# Designing a nanobody against a Georgenia protein

The target is a pyridoxamine 5'-phosphate oxidase family protein from Georgenia.

Target sequence: MDYDDGDRIKSLTELQCWELVESEDLARLAVSVDDRPDIFPVTYVSHGGKLYVRTTQGSKLLELAINNQVAVEIDKVQEDSATSVVMHGQARRLESEAEILAAEKLPLRTRRQITSPVYIEITPSDVNGRWFDFSPAEAG

Starting nanobody, numbered sequentially rather than by an antibody scheme: QVQLQESGGGLVQAGGSLRLSCAVSGIPVSWAVMYWYRQAPGKQRELVAIILRAGETGYADSAKGRFTISRDNTKNTVYLQMDNLKPEDTAVYYCNARANGGEYWGQGTQVTVSS

Predicted starting complex, target first:
Amino acid sequence: MDYDDGDRIKSLTELQCWELVESEDLARLAVSVDDRPDIFPVTYVSHGGKLYVRTTQGSKLLELAINNQVAVEIDKVQEDSATSVVMHGQARRLESEAEILAAEKLPLRTRRQITSPVYIEITPSDVNGRWFDFSPAEAG
Amino acid sequence: QVQLQESGGGLVQAGGSLRLSCAVSGIPVSWAVMYWYRQAPGKQRELVAIILRAGETGYADSAKGRFTISRDNTKNTVYLQMDNLKPEDTAVYYCNARANGGEYWGQGTQVTVSS
């Protein structure tokens, strides 16, 4: 039995957390309203230490996340390892024309054109990451 | 299409300096996390320096204090200033960009440091 679990799971530094956050574009956004958790897969862009998500007016994501605490998980899974970042923060809808125009210039991916886009800004309050080693143990 | 082209490599005597450039086309350089890697013959490719979209930088222990990564958004170019070069720095240096779940590599530039 291999007992080196401490070497197989390591905390990420702040730089390593933001490397993952800034290089990926898919996240899981968790909300809780009246003790009911929901999770939404979203595409996002990191900019200025914040995350941005484009959605549509009236979406369930918009209804549940606005002016609420959220959690965000971002990961990258490779053959023999994975990294995962979890952050907590506040979500708000961008309301001003200046903020909306700035958000429209971000490289957000979408599968189809959105005719009435709404932008959600997530401001992190904390960011924590872990690295996982899945490589085979060296046991002859 | 995203393309990265390194330049500025060459032969230099130990103690000397070189500045590598990575010209980025197809995306604004400010949309990517930018990296310099190097690979010496018979060795694994290793990270040398990183610059985040927000501008924070990181360095491998072997590069700290001698190398500086920087970015010029108006020229869409990333640089690696290498000072006090040592024979151990001899390698092919690669520029790498990661953006929006994608990853892009340049073809590399040779740096050779003679004693």
């Amino acid at each position: 039995m291999d007992y080196d679990d401490g070497d197989r799971i390591k905390s990420l530094t702040e730089l390593q957390c933001w490397e993952l956050v800034e290089s990926e574009d898919l996240a899981r956004l968790a909300v809780s309203v009246d003790d009911r958790p929901d999770i939404f897969p979203v595409t996002y862009v990191s900019h200025g230490g914040k995350l941005y998500v484009r959605t549509t007016q009236g979406s369930k994501l918009l209804e549940l996340a606005i002016n609420n605490q959220v959690a965000v998980e971002i990961d990258k899974v490779q053959e023999d390892s994975a990294t995962s970042v979890v952050m907590h923060g506040q979500a708000r809808r961008l309301e001003s024309e200046a903020e909306i125009l700035a958000a429209e210039k971000l490289p957000l991916r979408t599968r189809r054109q959105i005719t009435s886009p709404v932008y959600i800004e997530i401001t992190p309050s904390d960011v924590n990451g872990r690295w996982f080693d899945f490589s085979p143990a060296e046991a002859g | 299409q995203v393309q990265l082209q390194e330049s500025g490599g060459g032969l230099v005597q130990a103690g000397g300096s070189l500045r590598l450039s990575c010209a980025v086309s197809g995306i604004p350089v400010s949309w990517a996390v930018m990296y310099w890697y190097r690979q010496a013959p018979g060795k694994q490719r290793e990270l040398v320096a990183i610059i985040l979209r927000a501008g924070e930088t990181g360095y491998a222990d072997s590069a700290k204090g001698r190398f500086t990564i920087s970015r010029d958004n108006t020229k869409n170019t990333v640089y690696l200033q290498m000072d006090n070069l040592k024979p151990e720095d001899t390698a092919v240096y690669y520029c790498n960009a990661r953006a929006n779940g994608g990853e892009y590599w340049g073809q590399g530039t040779q740096v050779t440091v003679s004693s």

Every structure and binding outcome here is a prediction, with no experimental measurement behind it.

## Round 1

Binder Trp31, in CDR1, rests against target Pro107. Would the W31F variant bind less well than the starting design, our first template?

Yes, it is predicted to bind less well, and no reliable pose emerges. The smaller ring may provide too little contact in this setting.

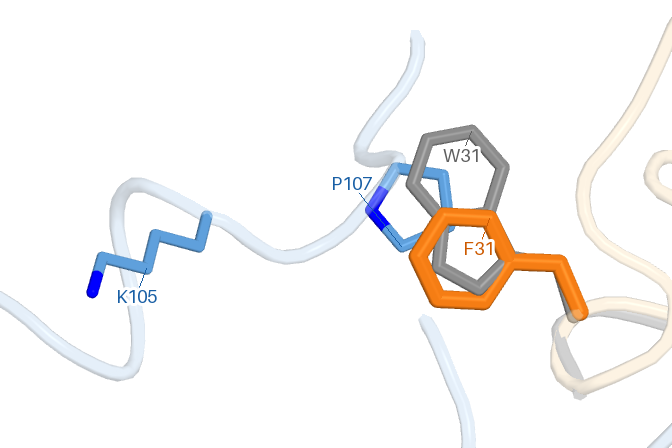
W31F beside target Lys105 and Pro107, with the old side chain gray, the new one orange and target residues blue. These views use one predicted model apiece and draw its polar contacts as dashes; some don't hold up in repeat predictions, and the text doesn't count them.

## Round 2

In CDR2, Arg53 lies against target Glu22 and hydrogen-bonds to it and to the Ser46 backbone, while Thr57 grazes target Leu15. CDR1's Ser30 has no lasting contact. How do S30E, R53A and T57S together affect binding?

Predicted binding strength increases, and this becomes the template. Ala53 keeps the backbone hydrogen bond to Glu22, suggesting that the long arginine is dispensable. Binder Ile50 gains contact with Leu15, while binder Leu52 leaves Glu22. No single mutation can be credited.

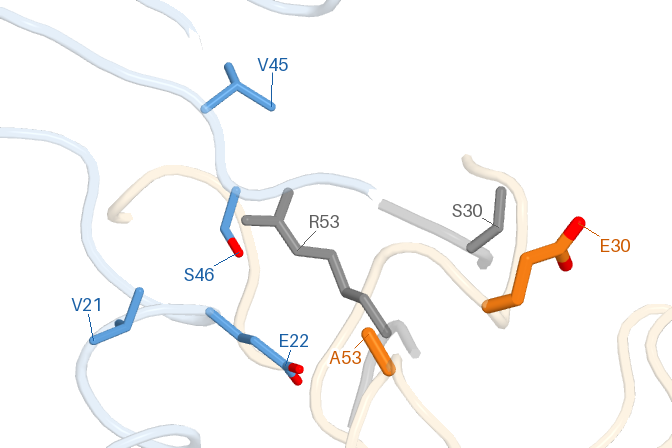
R53A and S30E, with target Val21, Glu22, Val45 and Ser46.

## Round 3

CDR3's Arg98 forms a salt bridge with target Glu19, close to the like-charged Lys76. Binder Ala53 bonds to target Glu22, and binder Gly58 brushes target Leu15. Is the A53R, G58K, R98Y variant worse at binding than the template?

Yes, it is predicted to be far worse, with no dependable pose. Tyrosine cannot replace the salt bridge, though either other mutation could contribute.

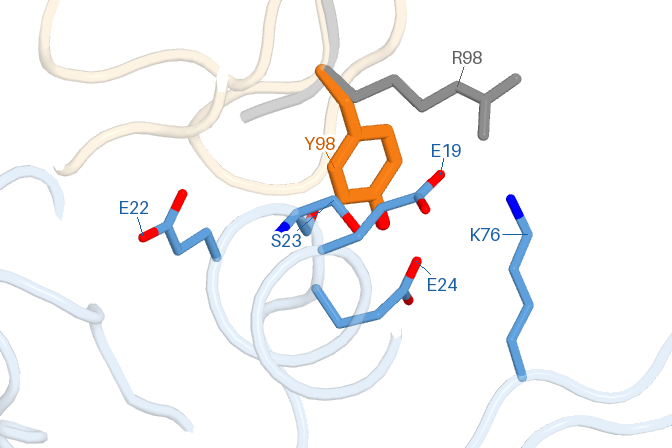
R98Y laid onto the template's pose, with target Glu19, Ser23 and Lys76.

## Round 4

CDR2's Leu52 nestles against Leu15, Trp18 and Glu19 on a target helix. Would L52Y weaken binding?

Yes, the model has it binding far less well and cannot place it with confidence. The aromatic ring may be too bulky here.

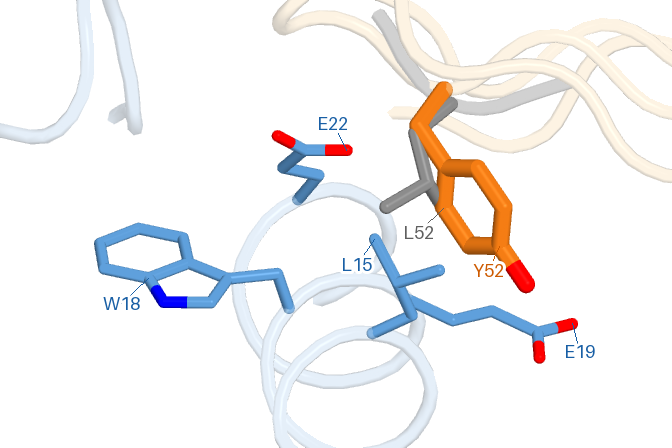
L52Y beside target Leu15, Trp18, Glu19 and Glu22.

## Round 5

In the current template, Trp31 touches target His47, Leu106 and Pro107. What does W31F do to binding here?

Computed binding strength increases greatly, and the mutation is kept. Phe31 holds those contacts and adds target Val45, suggesting a snugger fit in this largely hydrophobic patch. The same mutation hurt in round 1, so its value depends on the round 2 mutations, perhaps because shortening residue 53 lets the ring settle differently.

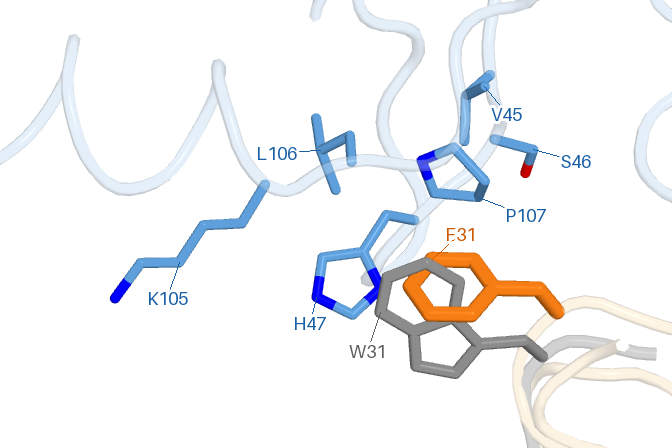
W31F among target Val45, His47, Leu106 and Pro107.

## Round 6

Binder Phe31 occupies that patch, and Arg98 pairs with target Glu19. The backbone of CDR3's Asn100 bonds to target Ser23 and Arg109. Is the F31W, R98K, N100G variant a worse binder?

No, it is predicted to be about equivalent, and the template stays. Trp31 retains only Pro107, Lys98 touches Ser23 without a salt bridge, and Gly100 merely skims the target. These reduced contacts do not explain the tie.

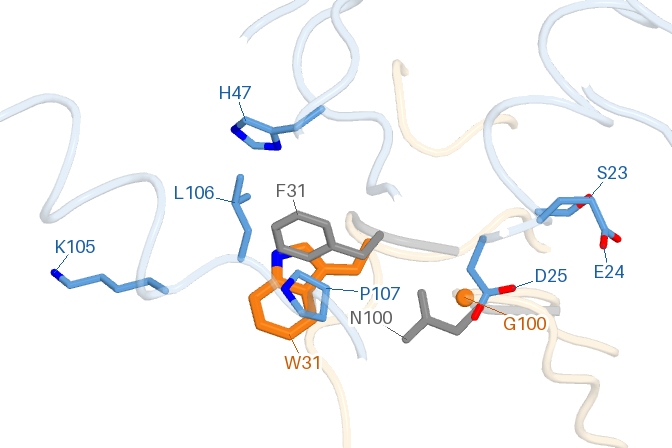
F31W and N100G, with target Ser23, Glu24, Asp25, His47 and Pro107.

## Round 7

Binder Phe31 meets the patch around target Val45, and binder Leu52 meets the helix around Trp18. Would the F31L, L52N variant bind less well?

Yes, far less well in the prediction, which finds no convincing pose. Losing an aromatic ring and making position 52 polar may weaken both hydrophobic contacts.

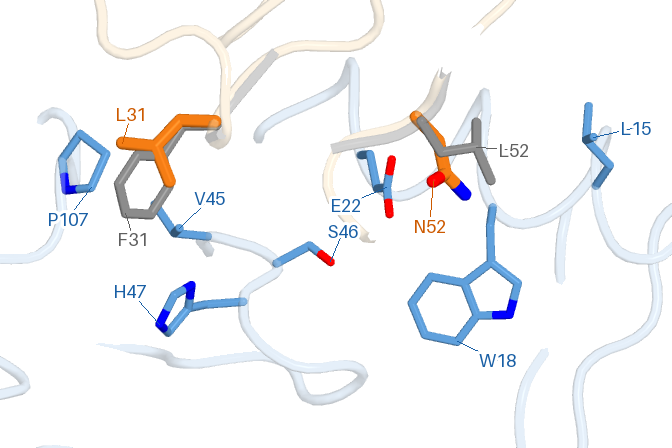
L52N and F31L laid onto the template's pose, with target Leu15, Trp18, Val45 and Pro107.

## Round 8

Binder Tyr35 leans on target Glu19 and hydrogen-bonds to it, while binder Leu52 touches Leu15, Trp18 and Glu19. What is the impact of Y35V with L52I?

Predicted binding strength falls sharply. Val35 makes no lasting contact, and Ile52 trades Trp18 for target Glu22. Valine is probably too short to replace tyrosine, although isoleucine's different branching may also matter.

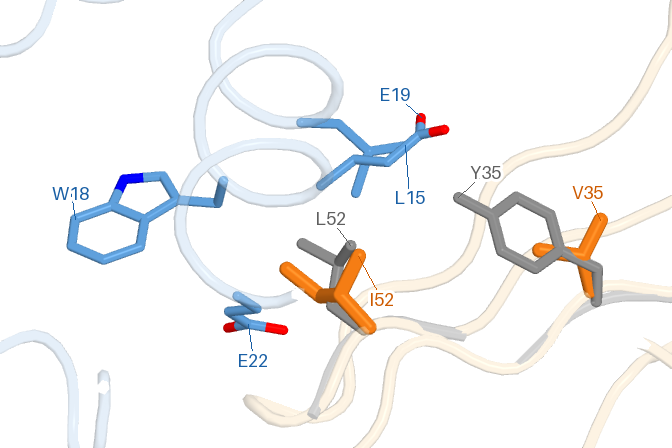
L52I and Y35V, with target Leu15, Trp18, Glu19 and Glu22.

## Round 9

Binder Ala54 bonds through its backbone to target Glu22, as binder Asn100 does to Ser23 and Arg109. Is the A54V, N100G variant worse than the template?

No, it is predicted to bind better and becomes the template. Val54 keeps its bond and reaches target Gly48, while Gly100 keeps the Ser23 bond but loses Arg109. Binder Leu52 regains Glu22. The added packing may help, but neither mutation is tested alone.

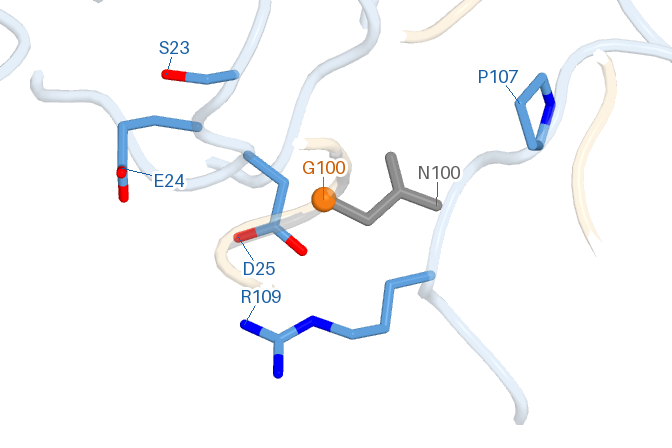
N100G near target Ser23, Glu24, Asp25 and Arg109.

## Round 10

Binder Ser57 and Gly58 only graze target Leu15. Would S57N with G58L bind less well?

Yes, modelled binding is far weaker. Neither new residue holds a contact, and binder Ile50 loses target Leu15 and Glu19. The added bulk, or the loss of glycine's flexibility, may disturb how CDR2 sits.

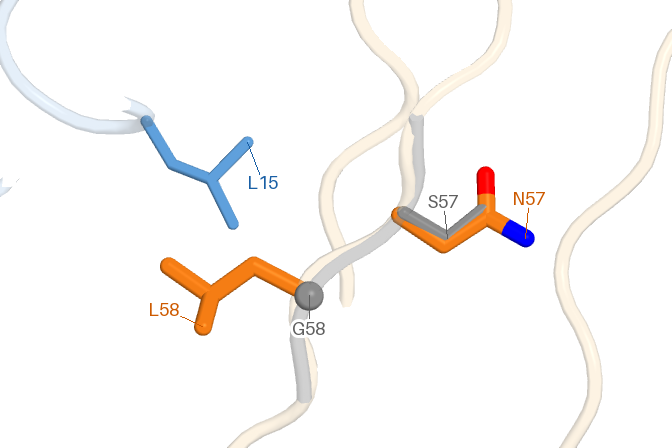
G58L and S57N, with target Leu15.

## Round 11

Binder Tyr35 and Ile50 both touch target Glu19, with Ile50 also reaching Leu15. Binder Gly100 bonds to the backbone of target Ser23. How do Y35I, I50L and G100I change binding?

Expected binding strength drops steeply, and the pose becomes uncertain. Losing tyrosine's hydrogen bond and crowding CDR3 are both plausible causes.

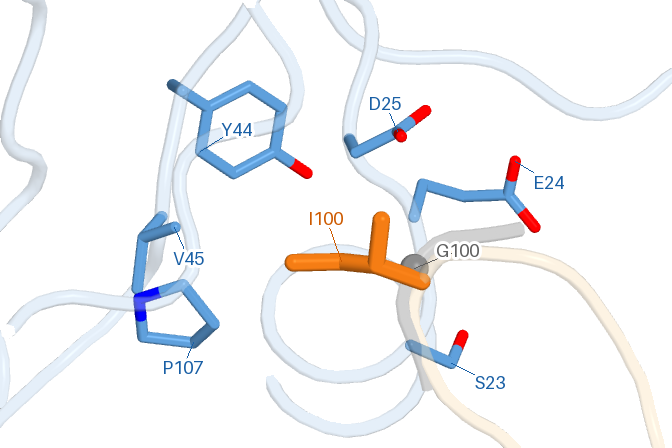
G100I laid onto the template's pose, with target Ser23, Glu24 and Asp25.

## Round 12

Binder Leu52 now sits against target Trp18, Glu19 and Glu22. Is the L52R variant worse at binding?

Yes, it is predicted to be worse. Arg52 touches target Leu15 and Trp18 and forms a salt bridge with Glu22, but binder Val54 loses its backbone bond to that glutamate. Binder Val33 and Glu56 lose contacts too, so the charge pair seems to cost more than it supplies.

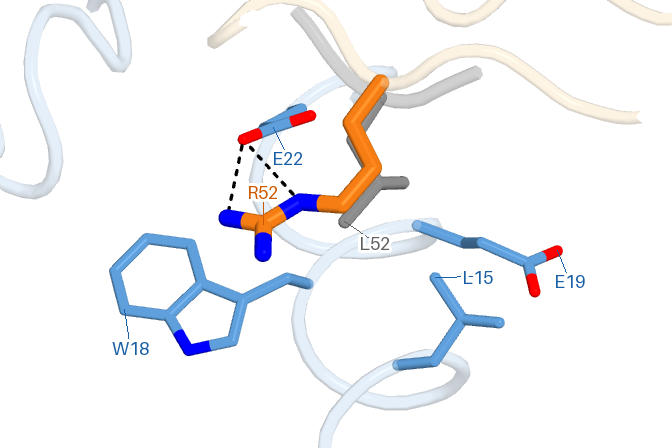
L52R beside target Leu15, Trp18, Glu19 and Glu22.

## Round 13

CDR2's Glu56 lies against target Leu15. Would the E56R variant bind less well?

No, it is expected to bind about as well, and the template stays. Arg56 keeps Leu15 and adds a salt bridge with target Glu14. The cost of drawing both charges away from water may cancel the gain.

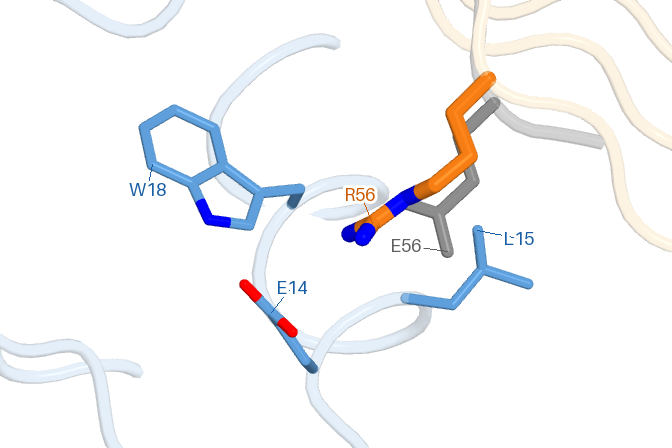
E56R beside target Glu14, Leu15 and Trp18.

## Round 14

Binder Ala53, Glu56 and Gly102 touch target Glu22, Leu15 and, faintly, Ser23, respectively. What do A53L, E56V and G102R do to binding?

Computed binding strength decreases greatly. Leu53 adds target Ser46, but Val56 only brushes Leu15 and Arg102 finds no stable partner. The nanobody shifts, and its Val33, Ile50 and Leu52 lose some helix contacts, which probably outweighs the addition.

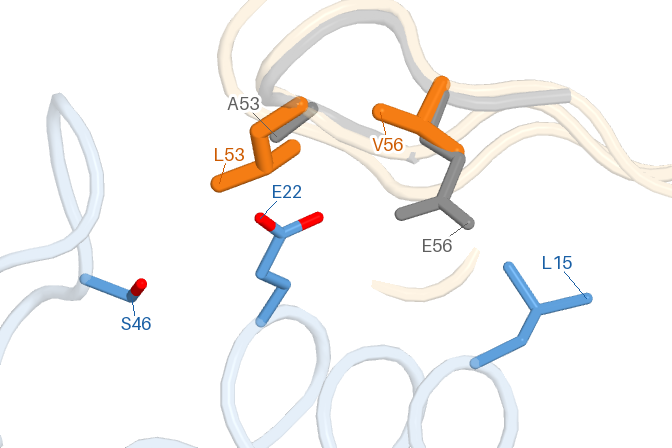
A53L and E56V, with target Leu15, Glu22 and Ser46.

## Round 15

Binder Ile50 presses against target Leu15 and Glu19. Is the I50N variant worse than the template?

Yes, its predicted binding is worse. Asn50 hydrogen-bonds to Glu19, but the packing disappears, as does binder Arg98's salt bridge to that residue. The new bond appears to be a poor exchange.

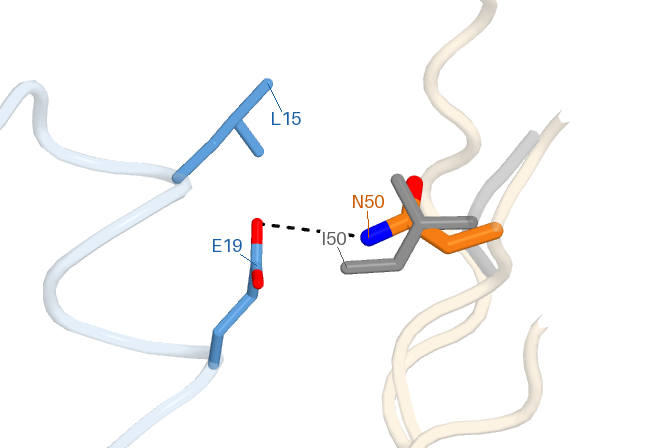
I50N beside target Leu15 and Glu19.

## What the predictions favor

The best design is the round 9 template, carrying S30E, W31F, R53A, A54V, T57S and N100G. It is predicted to bind far better than the start, with a confidently modelled interface.

Final sequence: QVQLQESGGGLVQAGGSLRLSCAVSGIPVEFAVMYWYRQAPGKQRELVAIILAVGESGYADSAKGRFTISRDNTKNTVYLQMDNLKPEDTAVYYCNARAGGGEYWGQGTQVTVSS

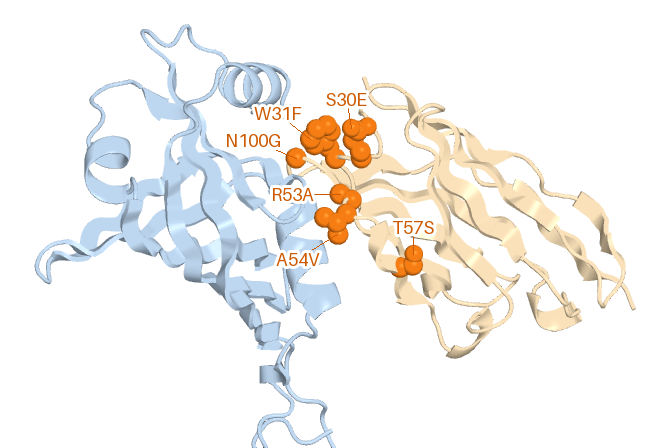
The final complex, with the target pale blue, the binder pale orange and side chains that differ from the start as orange spheres.

Along the target helix from Leu15 to Ser23, the predictions favor aliphatic binder residues: Val33, Ile50 and Leu52. Binder Tyr35 and Arg98 give target Glu19 a hydrogen bond and a salt bridge. Compact binder residues supply backbone bonds, Ala53 and Val54 to target Glu22, and Gly100 and Gly101 to target Ser23. Once the round 2 mutations are present, binder Phe31 suits the target patch of Val45, His47, Leu106 and Pro107.

Binder position 56 tolerates either charge. The predictions disfavor tyrosine or arginine at 52 and asparagine at 50. On the evidence of combined mutations only, they also discourage replacing Tyr35 or enlarging Gly58. Overall, they favor preserving the fit along the helix over adding a polar contact that disturbs it.